Nanobody swaps against an Idiomarinaceae antitoxin protein

The target is the antitoxin Xre/MbcA/ParS-like toxin-binding domain-containing protein from Idiomarinaceae.

Target sequence: MHHEHYIPKTAQQPLKLTLKQKLGLPEDYPAMGDAIVQGFTFGVVASLAHETELSETEILNALNLPDRNKVQKRKRRRFTRVESNRIYALIEAIEASESLFEGKVCAAINWLKKPCKRLGGRSPIENLNSFFEFQQVISVIHRLEYGVFN

Starting nanobody (numbered sequentially, not by an antibody scheme): QVQLVESGGGLVQAGGSLRLSCAASGFDVDDYIMGWYRQAPGKQRELVAAISSFGITHYGDSVKGRFTISRGNAKNTVYLQMNSLSVEDTAVYYCARLLRLGLGGGINEDVDYWGQGTQVTVSS

Predicted starting complex, target first:
Amino acid sequence: MHHEHYIPKTAQQPLKLTLKQKLGLPEDYPAMGDAIVQGFTFGVVASLAHETELSETEILNALNLPDRNKVQKRKRRRFTRVESNRIYALIEAIEASESLFEGKVCAAINWLKKPCKRLGGRSPIENLNSFFEFQQVISVIHRLEYGVFN
Amino acid sequence: QVQLVESGGGLVQAGGSLRLSCAASGFDVDDYIMGWYRQAPGKQRELVAAISSFGITHYGDSVKGRFTISRGNAKNTVYLQMNSLSVEDTAVYYCARLLRLGLGGGINEDVDYWGQGTQVTVSS
């Protein structure tokens, strides 16, 4: 007779999915490049909001993205390549910043929303709309991880 | 109004095959992660297969290599082809629209909408 709450002693926790995996996105760089060219669906933004507890509105505003209605009226019903790159940049910034906070997404999101002196007083999430801005955000994260003495 | 309606369940002999269909309305299946879950009597509901909006698939370990998830976007339908069925595959199968892909834990956090379910019974 088994108790409903019995857990086999040999069971191990599976490896936690990455944010990209949770969003149904490829991990492989060539495949991700193809997905960005094809364009992300609005569902990616909806899932990202749910996973990170950012609102859809916060994501759309930070990344200068069209709302659901505008996207769904398009022939392909997808974000453009440029818009998808911005969404990708946010995903990368979240994943990179998780290490600063012991994998705690909530803390990483809070940091991304706060004004950052190294970014001219703008928050990291406000600096993801071009490759140069994205690279600056990633640079700040790396400096915080490894540049303790600066 | 979001609806998911499963069909194709039934009685099948061990070693046989079935194809389940999930007709979606109120949204486009191409825009979401879609999945199939199953619940055997006395067991927790578990992920069987999922397919992302980019065609990336995931399968539970016990069905890998035997089951195939696919979409018919022209018909707004998700399919589950089930081959080499065994008695252990007997369950109610549910179509789902997922918010995110999860490997376990909080199914309520992973799933946005459920279908009503279709019974699959595999006899020896």

All structures and outcomes described here are predictions from a model, and none has been checked by experiment.

The first mutant, L101A in the binder's CDR3, ranks worse than the starting nanobody, which remains the parent sequence. Leu101 rests against target Leu17 and Lys22 and shares a backbone-to-backbone hydrogen bond with that lysine. With alanine, the binder cannot be placed reliably. Alanine has the same backbone groups, so the missing hydrophobic bulk is the likely cause.

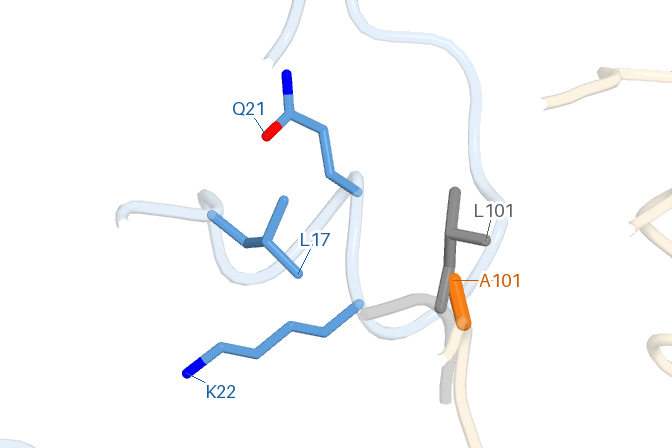
L101A beside target Leu17, Gln21 and Lys22, with the old side chain in gray, the new one in orange and target residues in blue. The close-ups each come from a single predicted structure, whose polar contacts are dashed; the description keeps to bonds found in a majority of the models.

Y32W/L99Y, in CDR1 and CDR3, is superior by the score and becomes the parent sequence. Binder Tyr32 hydrogen-bonds to target Arg68, whereas Trp32 lies against Gly43 and Ala46 on a target helix. Binder Tyr99, like the leucine it replaces, touches target His50 and hydrogen-bonds through its backbone to Ser47. Larger aromatic faces may cover this helical surface better, but the mutant does not separate the two swaps.

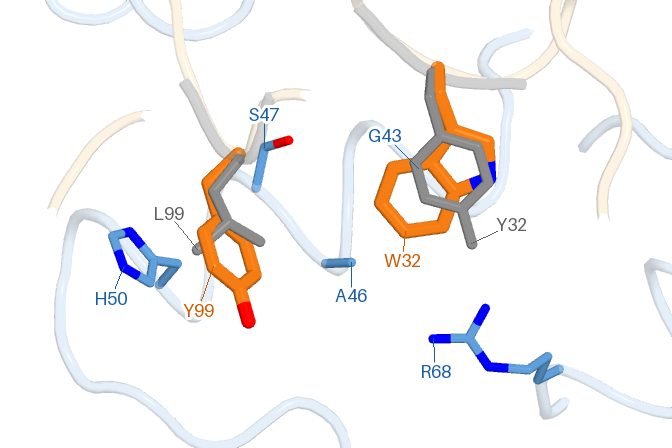
Y32W/L99Y with target Gly43, Ala46, Ser47, His50 and Arg68.

R100K in CDR3 ranks about level with the parent sequence and is not kept. Both arginine and lysine lean on target Lys22 and form a salt bridge with target Glu51. The close approach of like charges between binder Arg100 and Lys22 disappears, but the swap still leaves a long, positive side chain doing much the same job.

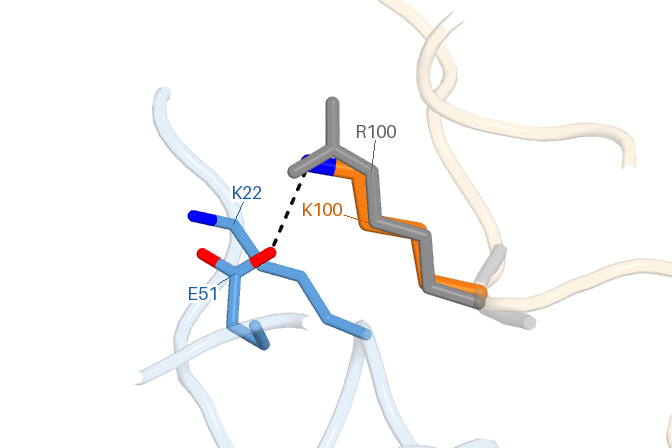
R100K next to target Lys22 and Glu51.

With D31E in CDR1, the design ranks better, and the swap is carried forward. Both residues touch target Thr41 and hydrogen-bond to it through their backbone. Asp31 pairs with Arg77 in a target loop, while Glu31 pairs with helical Arg68, contacts Gly43 and hydrogen-bonds to that glycine's backbone. The extra methylene plausibly gives the acid a more useful reach on this basic patch.

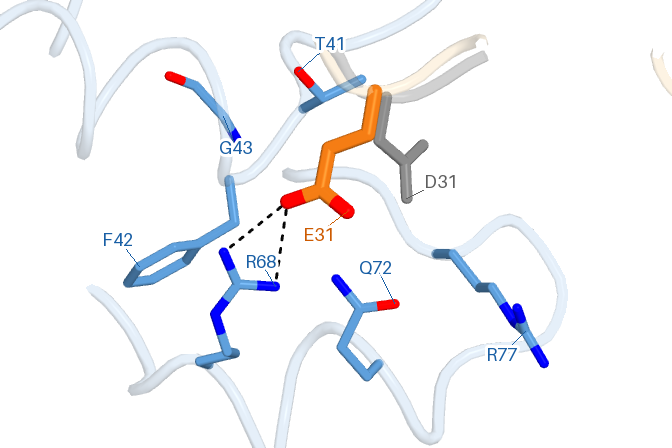
D31E among target Thr41, Gly43, Arg68 and Arg77.

I33Y, also in CDR1, is far inferior by the score and is dropped. Binder Ile33 sits against target Leu23, and tyrosine keeps that contact while adding Gly24. The contacts alone do not explain so large a loss, although the ring may be too bulky for a spot close to the target backbone.

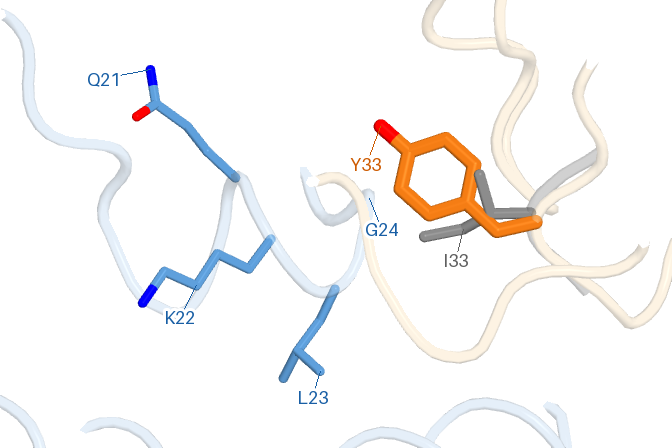
I33Y alongside target Gln21, Lys22, Leu23 and Gly24.

The double mutant E31D/F54L ranks worse, so neither swap is kept. Binder Asp31 returns to target Arg77 and gives up Arg68 and Gly43. In CDR2, Phe54 spans target Leu25, Ala35, Gln38 and Phe40, whereas leucine reaches only Leu25 and Ala35. One swap undoes an earlier gain and the other shrinks a largely hydrophobic contact, so either or both could be responsible.

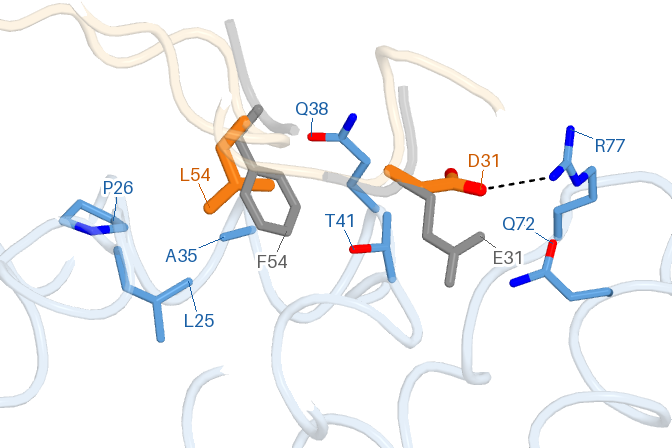
E31D/F54L with target Leu25, Ala35, Gln38, Thr41 and Arg77.

S52Y in CDR2 ranks far worse than the parent sequence, and serine stays. Ser52 fits against Gly24 in a target loop and hydrogen-bonds to its backbone. The tyrosine mutant yields no dependable model of the complex. A small hydroxyl-bearing residue suits a close approach to glycine, and there is probably no room for a ring.

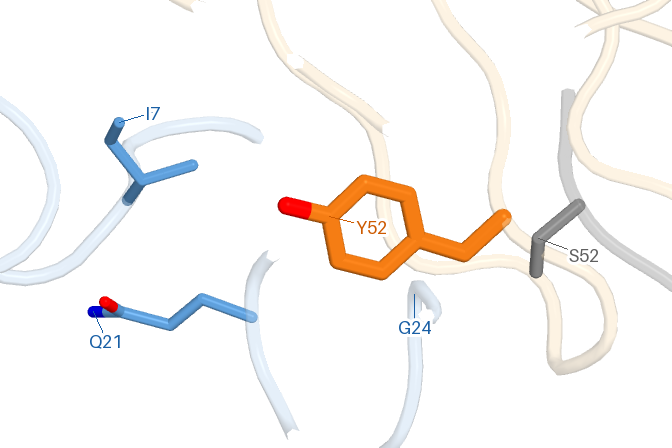
S52Y near target Ile7, Gln21 and Gly24.

F54Q/L101E is far inferior by the score and is discarded. In the parent sequence, binder Phe54 covers the patch around target Leu25 and Phe40, and binder Leu101 lies along target Lys22. The mutant's placement is too uncertain to assign contacts. Making two hydrophobic side chains polar may remove support from CDR2 and CDR3 at once, even though a glutamate could in principle pair with that lysine.

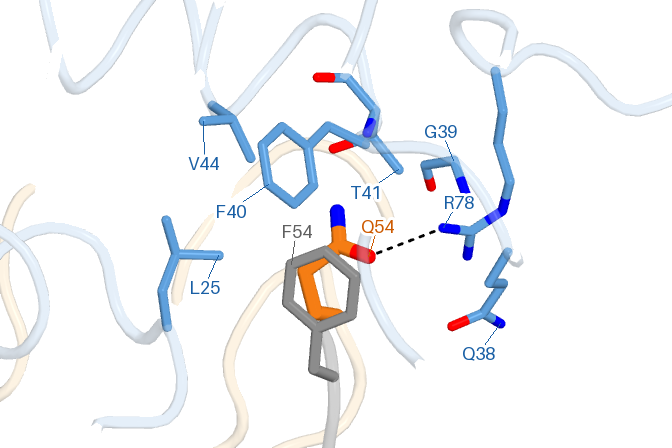
The F54Q swap of this pair, with target Leu25, Gln38, Gly39 and Phe40.

D28S in CDR1 leaves the ranking about where it is and is not adopted. Binder Asp28 forms a salt bridge with target Arg77, which serine only grazes. Binder Glu31 also loses its bonds to target Gly43 and Arg68. These polar links seem individually dispensable, which cautions against crediting the D31E gain to any one of them.

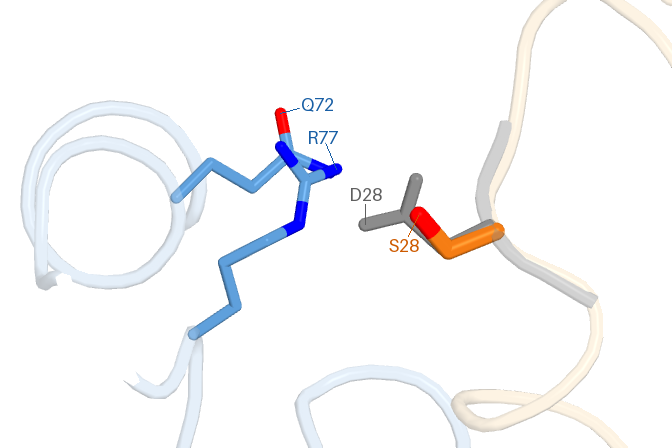
D28S beside target Gln72 and Arg77.

The E31L mutant ranks worse, leaving glutamate in place. Leucine keeps the backbone hydrogen bond to target Thr41 and its contact there, but leaves Gly43 and Arg68 to lie against target Arg77 and Arg78. A nonpolar side chain offers these arginines no counter-charge, which may be why the acid is preferred.

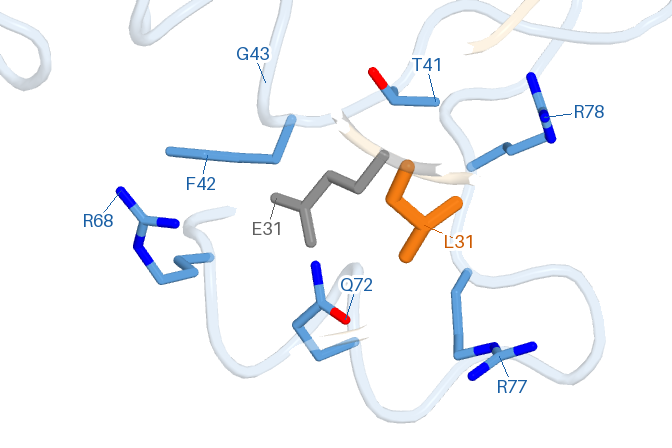
E31L among target Thr41, Gly43, Arg68, Arg77 and Arg78.

By the score, I33L is roughly equal to the parent sequence, which keeps its isoleucine. Leucine gives up the contact with target Leu23 and only brushes Lys22 and Gly24. Elsewhere, the backbone of binder Ser53 gains a hydrogen bond to target Arg78, and binder Glu31 loses its bond to target Gly43. Together with I33Y, this suggests that size matters more at position 33 than the exact contact.

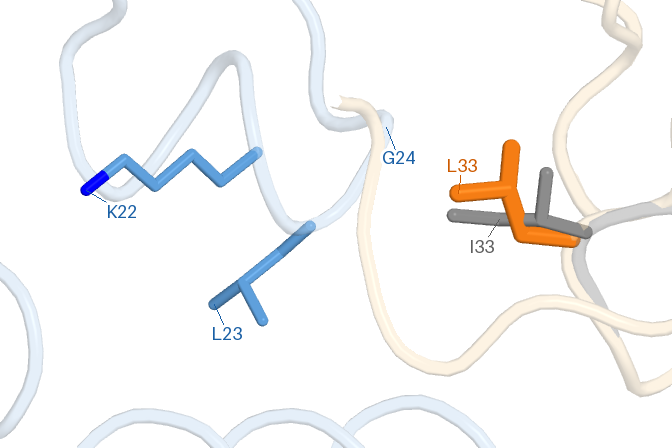
I33L with target Lys22, Leu23 and Gly24.

R100F ranks better and enters the parent sequence. Binder Arg100 has a salt bridge with target Glu51 but holds its charge near target Lys22. Phenylalanine instead spreads across the helical target residues Lys22, Leu23, His50 and Glu51, and neighboring binder Tyr99 settles onto target Ala46 and Ser47. Binder Glu31 loosens its contacts with target Thr41 and Gly43, as does binder Leu101 with Lys22. Since lysine brings no gain here, broad packing by a neutral ring appears to be worth more than the salt bridge.

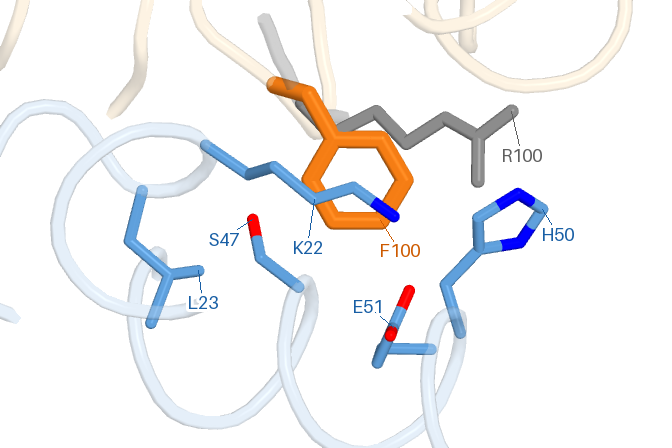
R100F amid target Lys22, Leu23, Ser47, His50 and Glu51.

Y99F is inferior by the score, so tyrosine is retained. Phenylalanine touches the same target residues, Ala46, Ser47 and His50, and keeps the backbone hydrogen bond to Ser47, while binder Glu31 regains its packing against target Thr41. The tyrosine hydroxyl seems to matter, but the contacts do not show why.

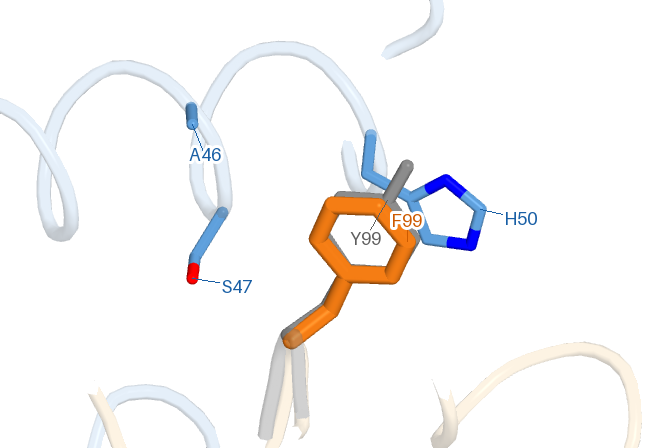
Y99F against target Ala46, Ser47 and His50.

With D30E/F100W, the design ranks far worse, and both swaps are dropped. Binder position 30, in CDR1, hardly reaches the target with either acid. Trp100 still meets target Lys22 and Glu51 but loses Leu23 and His50, and binder Tyr99 no longer rests on target Ala46 and Ser47. The contacts point toward an indole too large for the site, although neither swap is tested alone.

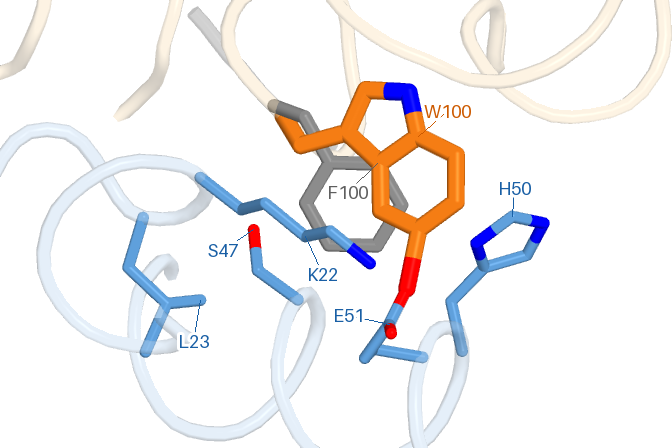
The F100W swap of this pair, with target Lys22, Leu23, His50 and Glu51.

D30G makes no appreciable difference to the ranking and is not carried forward. Aspartate and glycine both merely skim target Thr41 and Arg78. Binder Glu31 exchanges its salt bridge with target Arg68 for packing against Thr41 and Arg77. Removing the whole side chain costs little, so position 30 looks peripheral.

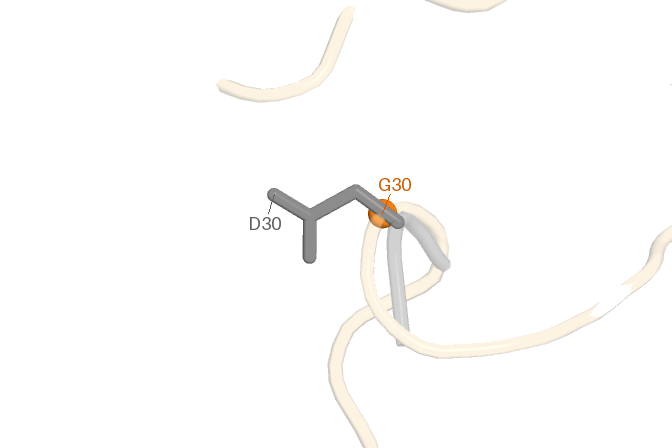
D30G, with no target residue close enough to be drawn.

On its own, F54Q ranks worse, and the parent sequence stands. Binder Phe54 nestles among target Leu25, Ala35, Gln38, Gly39 and Phe40, with which glutamine makes only glancing contact. Binder Ser53 picks up target Thr41, while binder Tyr99 loses target Ala46. A flexible amide is probably a poor substitute for a flat hydrophobic ring on this mostly nonpolar patch.

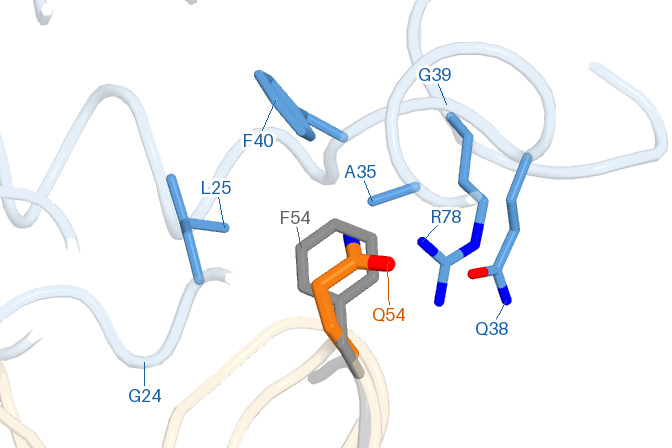
F54Q with target Leu25, Ala35, Gln38, Gly39 and Phe40.

W32Y, which restores the starting residue, is superior by the score and gives the new parent sequence. Tyrosine stays against target Gly43 but lacks tryptophan's contact with Ala46. Binder Asp28 gains a hydrogen bond to target Gln72, and binder Glu31 gains a backbone-to-backbone bond with Gly43. The smaller ring may let CDR1 seat more closely. The result also suggests that L99Y drives the earlier Y32W/L99Y gain, though the surrounding sequence has since changed.

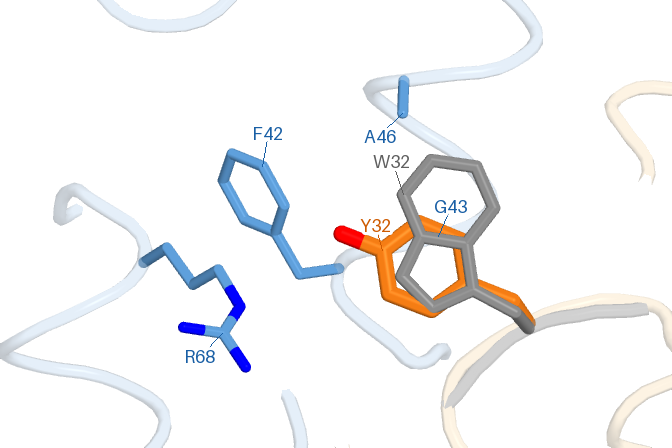
W32Y near target Phe42, Gly43, Ala46 and Arg68.

Y99Q ranks far worse and is not kept. Binder Tyr99 lies along target Ala46, Ser47 and His50, and with glutamine there the model finds no trustworthy arrangement of the two proteins. Glutamine can hydrogen-bond but has no ring, while phenylalanine has the ring without the hydroxyl, so the site seems to favor both features together.

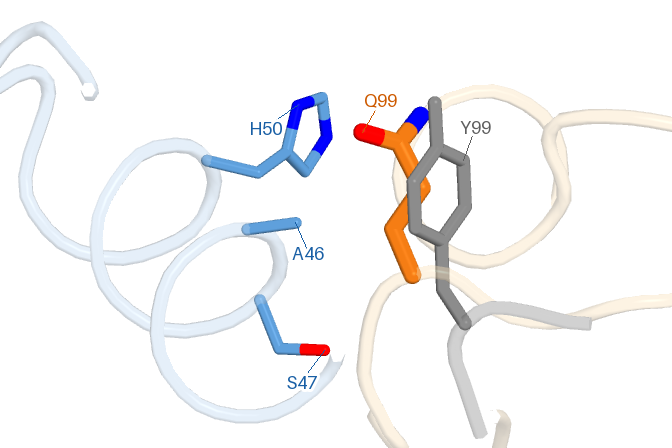
Y99Q beside target Ala46, Ser47 and His50.

The best design overall carries D31E/L99Y/R100F. It ranks far better than the starting nanobody, and its interface is predicted with confidence.

Final sequence: QVQLVESGGGLVQAGGSLRLSCAASGFDVDEYIMGWYRQAPGKQRELVAAISSFGITHYGDSVKGRFTISRGNAKNTVYLQMNSLSVEDTAVYYCARLYFLGLGGGINEDVDYWGQGTQVTVSS

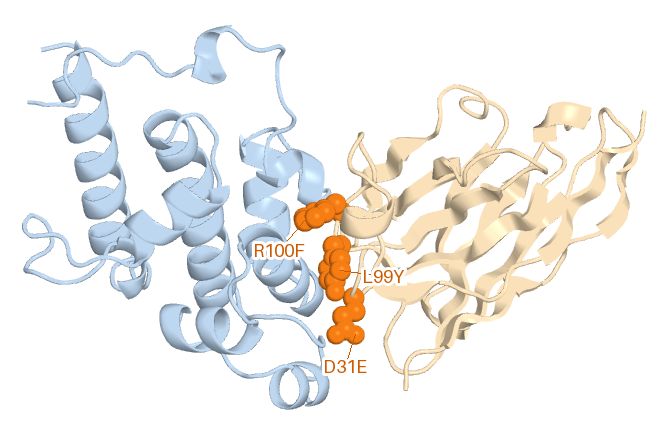
The whole final complex, with the target in pale blue, the binder in pale orange and the side chains changed by D31E/L99Y/R100F as orange spheres.

Against this target, the predictions favor aromatic rings of a particular size at three binder positions. Phe54 covers the patch formed by target Leu25, Ala35, Gln38 and Phe40. Tyr99 lies along the target helix at Ala46, Ser47 and His50, and Phe100 bridges from target Lys22 and Leu23 to His50 and Glu51, where it is preferred to a positive charge. Beside these, leucine is favored at binder position 101, whose backbone bonds to target Lys22. Binder Ile56, on target Gly24 to Pro26, and binder Leu103, on target Leu17 and Gln21, extend the modelled interface, but neither is varied.

Around those anchors, the predictions favor glutamate at binder position 31 facing target Thr41, Gly43 and Arg68, tyrosine over tryptophan at 32, a medium aliphatic residue at 33, and a small serine at 52 against target Gly24. Binder positions 28 and 30 tolerate the smaller residues tried. The changes to avoid are bulky rings at 33 and 52, glutamine at 54 or 99, loss of the hydroxyl at 99, leucine or the shorter acid at 31, truncation at 101 and probably tryptophan at 100.